Student: The target is 3-dehydroquinate dehydratase.

Target sequence: MAANILVIHGPNLNLLGRREPAVYGQTTLEDINRNLTVKAQAAPVALSIFQSNAEHELIDRVQGAMSDGTDFIIINPAALTHTSIALRDALAATSLPFVEIHLSNVYARESFRRTSYFSDIAVGVISGLGAAGYELALQFALTR

Starting binder: SKILEYEFEGYILEIEVDDNNNILEIILYHDEDQDPDDVAVMIWKDDDGNIEVYIAYDGEIYELQ

Predicted complex (target, then binder):
Amino acid sequence: MAANILVIHGPNLNLLGRREPAVYGQTTLEDINRNLTVKAQAAPVALSIFQSNAEHELIDRVQGAMSDGTDFIIINPAALTHTSIALRDALAATSLPFVEIHLSNVYARESFRRTSYFSDIAVGVISGLGAAGYELALQFALTR
Amino acid sequence: SKILEYEFEGYILEIEVDDNNNILEIILYHDEDQDPDDVAVMIWKDDDGNIEVYIAYDGEIYELQ
């Protein structure tokens, strides 16, 4: 059961609600983070949230979880899902359990989107639930 | 490696795993050309390393197998 959760949002997720709403929905990243914060306060659980378009900043933040009391990670790696061995290795180095999230059903899209550098070391994968996927990941972390 | 196969309302979900149930590949399709984007997938590993699979369909969540 997690007590200190880190939420990581990968590149371009700061554009949610503005970019391709037919694919990603109209919910903004601010909406997602607000809903998670409300649910974490009600639990209660400590919640930290971080977004970056820079791979090295995501890597550094994940490494920081090795020493700041984080015990569970929720991550939407965005396009880095298919490209970033470096971010995968950072997550592996923490030895922390994490859930991988995709807003759309990436397994039904282009063939290069079916493969993830993260799924083989994740404790869960959620794909295709839009913003609700984050809330389910939080519920999973709180009950495991 | 092995392939875990799940069927639900004509959707077919194939999960390739290694000997430790680490997820190597996920493929979702439908027998009758329905759009696989109409469903969502949730896959969890329990504390024993076993795979639990859920599909969200028509506003409901179903555990497979």
């Amino acid at each position: 059961m997690a007590a200190n959760i880190l939420v990581i949002h990968g590149p371009n997720l700061n554009l949610l609600g503005r970019r391709e709403p037919a694919v990603y929905g109209q919910t903004t990243l601010e909406d997602i983070n607000r809903n998670l914060t409300v649910k974490a306060q009600a639990a209660p659980v400590a919640l930290s949230i971080f977004q970056s378009n820079a791979e090295h900043e995501l890597i550094d933040r994940v490494q920081g979880a090795m020493s700041d009391g984080t015990d569970f990670i929720i991550i939407n790696p965005a396009a880095l899902t298919h490209t970033s061995i470096a971010l995968r290795d950072a997550l592996a180095a923490t030895s922390l359990p994490f859930v991988e999230i995709h807003l759309s059903n990436v397994y039904a899209r282009e063939s290069f989107r079916r493969t993830s550098y993260f799924s083989d070391i994740a404790v869960g994968v959620i794909s295709g639930l839009g913003a609700a996927g984050y809330e389910l990941a939080l519920q999973f972390a709180l009950t495991r | 490696s092995k392939i875990l196969e799940y069927e639900f309302e004509g959707y077919i979900l194939e999960i390739e795993v290694d000997d430790n149930n680490n997820i190597l590949e996920i493929i979702l399709y439908h027998d009758e050309d329905q759009d696989p984007d109409d469903v969502a997938v949730m896959i969890w590993k329990d504390d024993d390393g076993n795979i639990e699979v859920y599909i969200a369909y028509d506003g409901e969540i179903y555990e497979l197998q």

All structures and effects on binding here are computed, and none has been tested by experiment.

The first variant is L28→Y/V41→I. Binder L28 grazes target N105 and Y107, while V41 shares a backbone hydrogen bond with target S127. What happens?

Tutor: The pair is predicted to be harmless but no better, so the starting binder remains the working design. Y28 rests against target N105 and A108 and forms backbone bonds with Y107 and R109, while I41 keeps the S127 bond. Extra contacts need not improve a design.

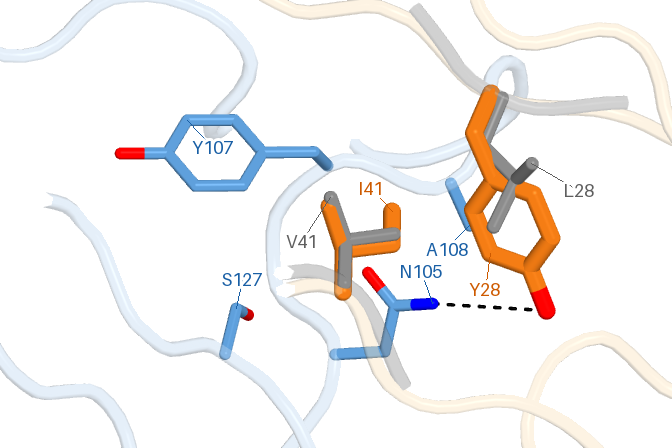
L28→Y/V41→I near target N105, Y107, A108 and S127, with old side chains gray, new ones orange and target residues blue. Only one of the repeated predictions is pictured each time, with dashes for its possible hydrogen bonds; the text counts only contacts that most of the models share.

Student: What about V39→L, in a loop whose backbone bonds to target N105?

Tutor: It is predicted to be very harmful. No reliable binding arrangement emerges; perhaps the loop cannot accommodate the longer leucine.

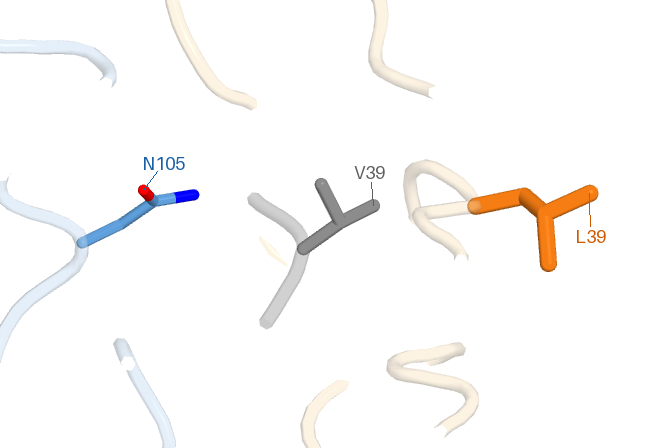
V39→L overlaid on the earlier pose, beside target N105.

Student: Binder I23 touches target S119 and bonds to D120's backbone, while binder D46 brushes target R144. How does I23→R/D46→E fare?

Tutor: This variant is predicted to be strongly harmful, and its placement is uncertain. A charge replacing hydrophobic I23 could disrupt packing, but either mutation may be responsible.

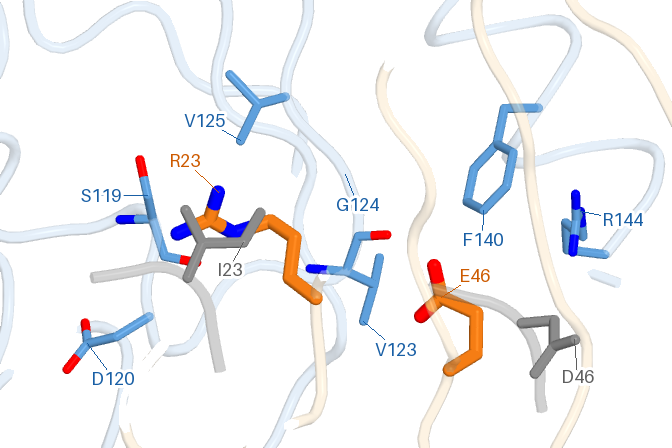
I23→R/D46→E overlaid on the earlier pose, near target S119, D120 and R144.

Student: And I43→V/I51→L? Binder I43 pairs with the backbone of target V125, and I51 has no lasting target contact.

Tutor: Together they are predicted to be harmless, without a gain, and are not kept. V43 retains the backbone bond, and L51 still makes no steady contact.

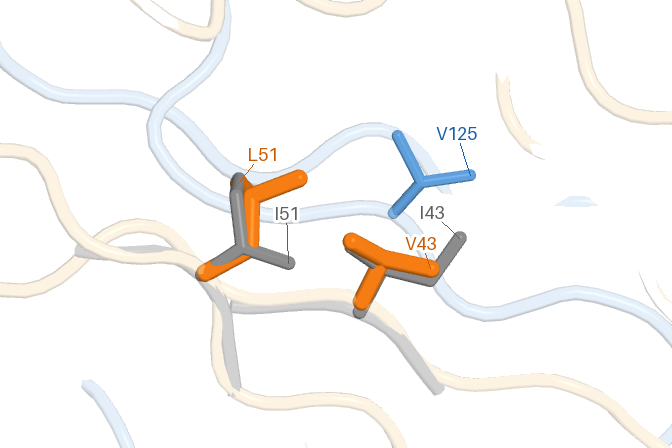
I43→V/I51→L, shown with target V125.

Student: Binder K45 lies against target V123 and bonds to its backbone. What does K45→R do?

Tutor: The swap is predicted to be harmless, leaving the working design as it is. R45 keeps the bond but not the packing, and binder L28 settles against target Y107. Another long, positive side chain seems acceptable.

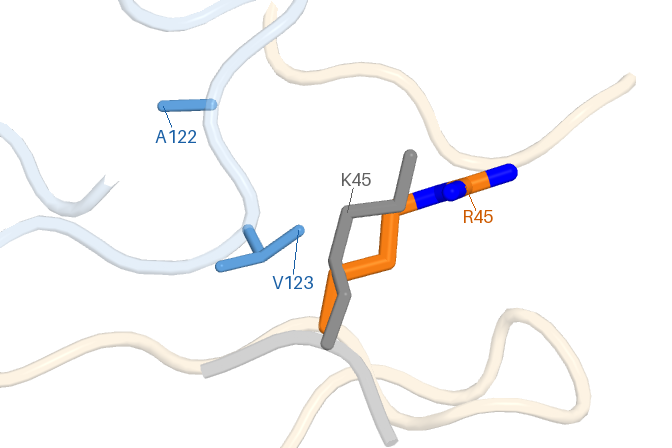
K45→R beside target A122 and V123.

Student: Binder loop residue D37 only skims target N105, A108 and R109. What about D37→P?

Tutor: That is predicted to be harmful, with no dependable model of the complex. Proline may constrain the loop, or aspartate itself may matter.

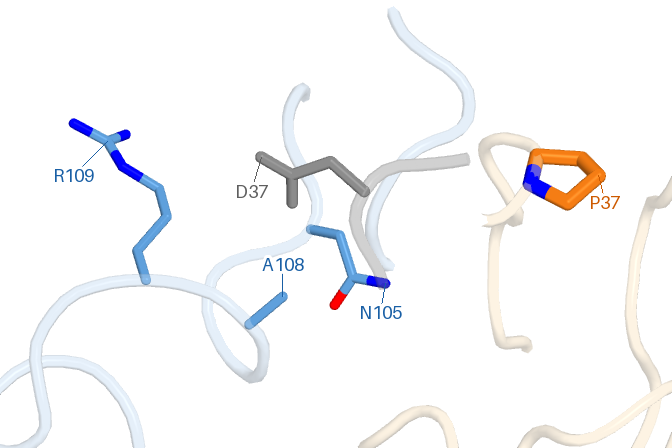
D37→P overlaid on the earlier pose, near target N105, A108 and R109.

Student: And D37→L, at that same lightly touching position?

Tutor: Leucine is predicted to be very harmful, and placement is again uncertain. Both replacements remove a negative charge near target R109, so aspartate may offer attraction or support the loop's shape. Its sparse contacts alone don't explain the loss.

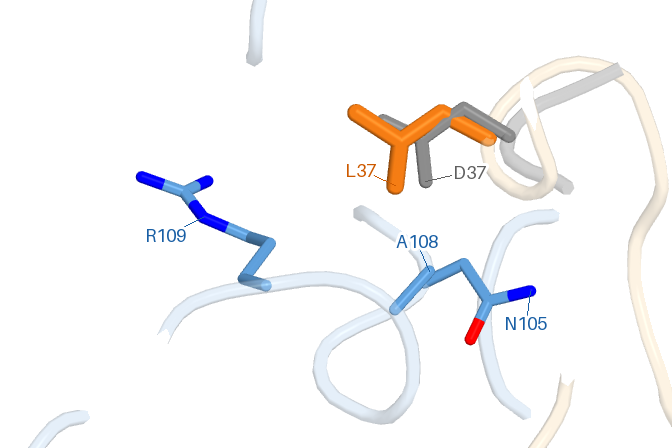
D37→L near target N105, A108 and R109.

Student: What if K45→E changes the lysine lying against target V123?

Tutor: The charge reversal is predicted to be severely harmful, leaving no trustworthy pose. Since arginine is tolerated, charge probably matters, perhaps because the binder is already very acidic.

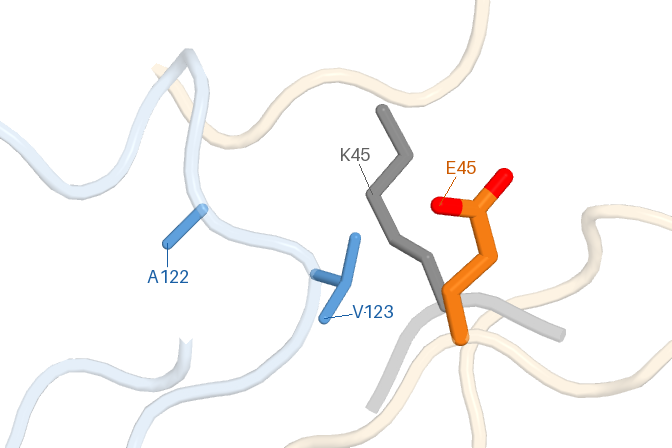
K45→E beside target A122 and V123.

Student: Neither old residue in K2→E/H30→F touches the target steadily. What is the result?

Tutor: The pair is predicted to be helpful, and this becomes the working design. F30 meets target A108, and binder L28 packs against target Y107 and A108, while E2 makes no steady contact. Phenylalanine plausibly extends a hydrophobic patch, though neither mutation is tested alone.

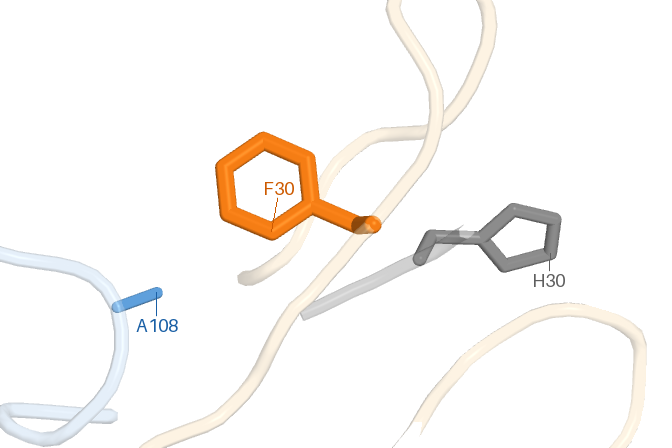
H30→F beside target A108.

Student: Binder V41 now touches target Y107 as well as bonding to S127. How does V41→I do alone?

Tutor: It is predicted to be harmless, with no advantage, so valine stays. Isoleucine preserves both contacts, suggesting room for an extra methyl group.

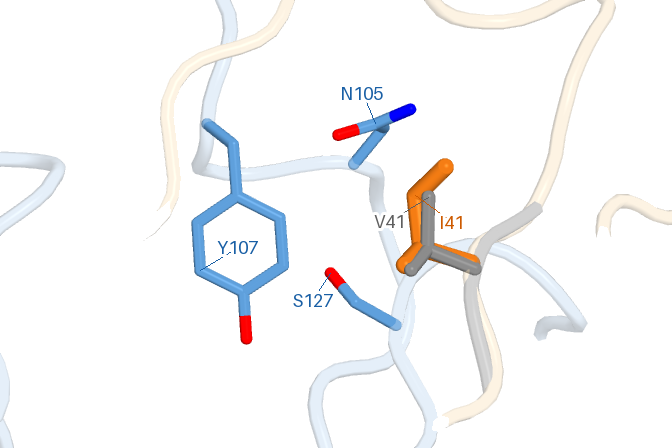
V41→I near target N105, Y107 and S127.

Student: Next is L28→P/A56→E. Binder L28 touches target Y107 and A108 and bonds to Y107's backbone, while binder A56 grazes target L129.

Tutor: These are predicted to be very harmful, and no convincing complex forms. Proline lacks the amide hydrogen used in strand pairing, and glutamate puts charge near a leucine. Either could be the cause.

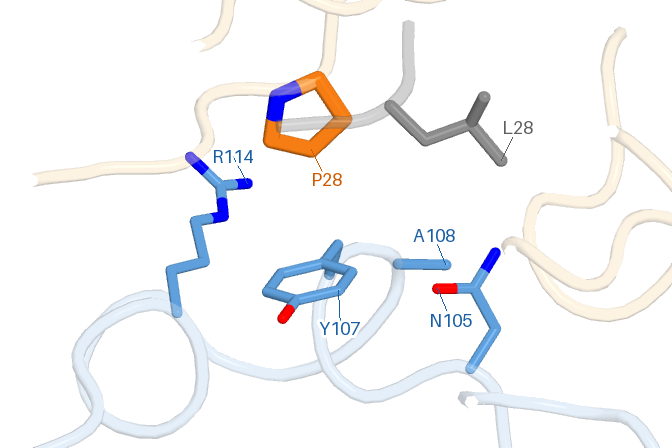
L28→P near target N105, Y107, A108 and R114.

Student: What about I26→M, where isoleucine leans on target Y107?

Tutor: Methionine is predicted to be harmful. It still reaches Y107, but binder L28 and V41 stop packing there, and binder F30 loses target A108. The branched isoleucine may brace its neighbors better.

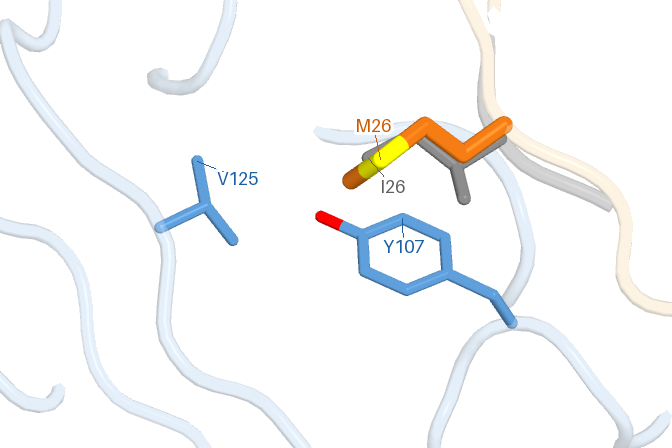
I26→M near target Y107 and V125.

Student: And I43→V by itself, at the backbone pairing with target V125?

Tutor: Here it is predicted to be harmful. The bond survives and binder I23 gains one to target S119, so the contacts don't explain it. The earlier neutral variant also carried I51→L and lacked K2→E/H30→F, so context may matter.

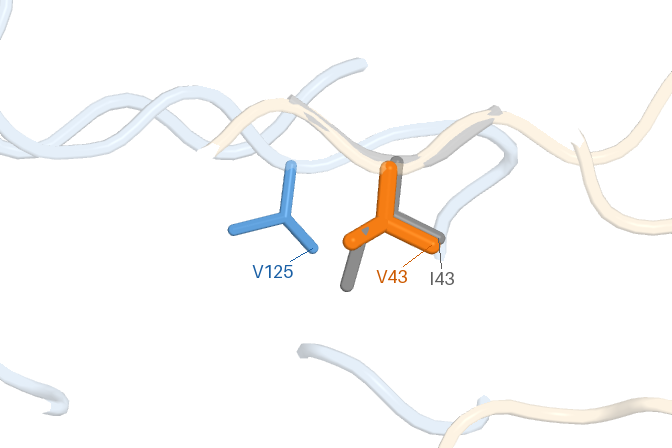
I43→V beside target V125.

Student: E25→R/I43→Y changes that same isoleucine, plus a glutamate in slight contact with target R114. What follows?

Tutor: The combination is predicted to be strongly harmful, with no reliable placement. R25 might repel target R114, or tyrosine might crowd the paired strands; their effects can't be separated.

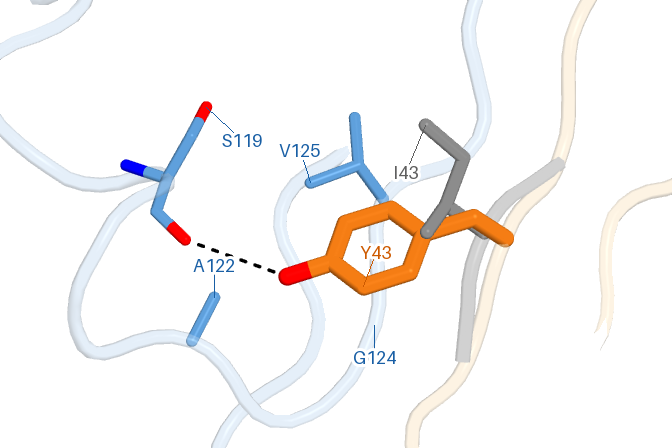
I43→Y near target S119, A122, G124 and V125.

Student: Binder W44 sits against target V99, G124, I126, L136 and F140. How does W44→F fare?

Tutor: It is predicted to be helpful and joins the working design. F44 keeps those contacts except V99. The smaller ring, lacking tryptophan's polar NH, may fit this hydrophobic surface more comfortably.

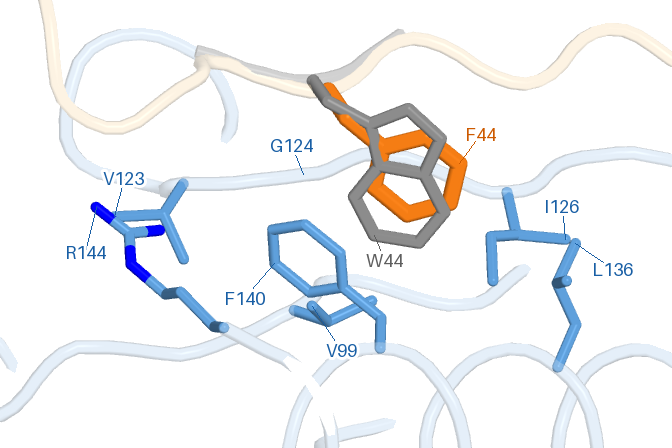
W44→F among target V99, G124, I126, L136 and F140.

Student: What about I27→S/A40→M? Binder I27 rests on target R114, and A40 on target G128 and L129.

Tutor: This variant is predicted to be very harmful. M40 additionally reaches target I126, A132 and L136, but the binder shifts, and S27 only brushes target Y107. Binder L28 and V41 lose their packing against Y107, and binder M42 loses target L129. Methionine may wedge the surfaces apart, or serine may weaken its strand.

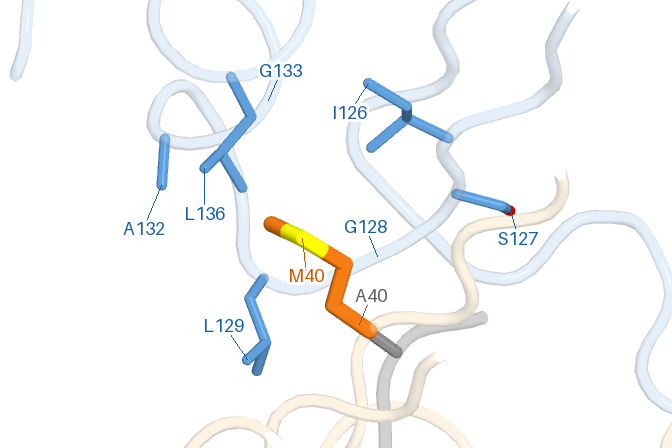
A40→M near target I126, G128, L129, A132 and L136.

Student: Which design is best overall?

Tutor: The one carrying K2→E/H30→F/W44→F, which is predicted to be far better than the start and has a confidently modelled interface.

Final binder: SEILEYEFEGYILEIEVDDNNNILEIILYFDEDQDPDDVAVMIFKDDDGNIEVYIAYDGEIYELQ

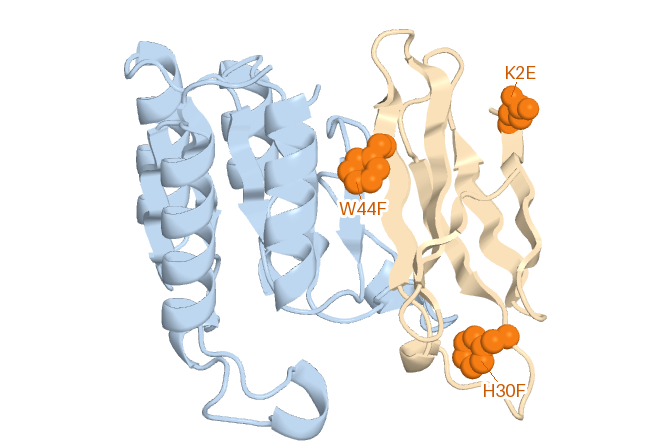
The final complex, with the target pale blue, the binder pale orange and the side chains of K2→E/H30→F/W44→F as orange spheres.

Student: So what does this target want from a binder?

Tutor: The predictions favor a strand whose residues 41, 43 and 45 pair with the backbone of target S127, V125 and V123. Along it, they favor valine or isoleucine at 41, isoleucine at 43 and a positive side chain at 45. Small A40, M42 and F44 cover the target's hydrophobic surface around I126, L129, L136 and F140, with phenylalanine preferred to tryptophan.

A second hydrophobic group, binder I26, L28 and F30, meets target Y107 and A108. Around it, binder I23 bonds to target D120 and the loop at 36 to 39 bonds to target N105. Acidic binder E25 and D47 form salt bridges with target R114 and R144.

The predictions argue against glutamate at binder position 45, methionine at 26, leucine at 39, and proline or leucine in place of D37. Arginine at 23 or 25, serine at 27, proline at 28 and bulk at 40 or 43 are also suspect, though each appears only alongside another mutation.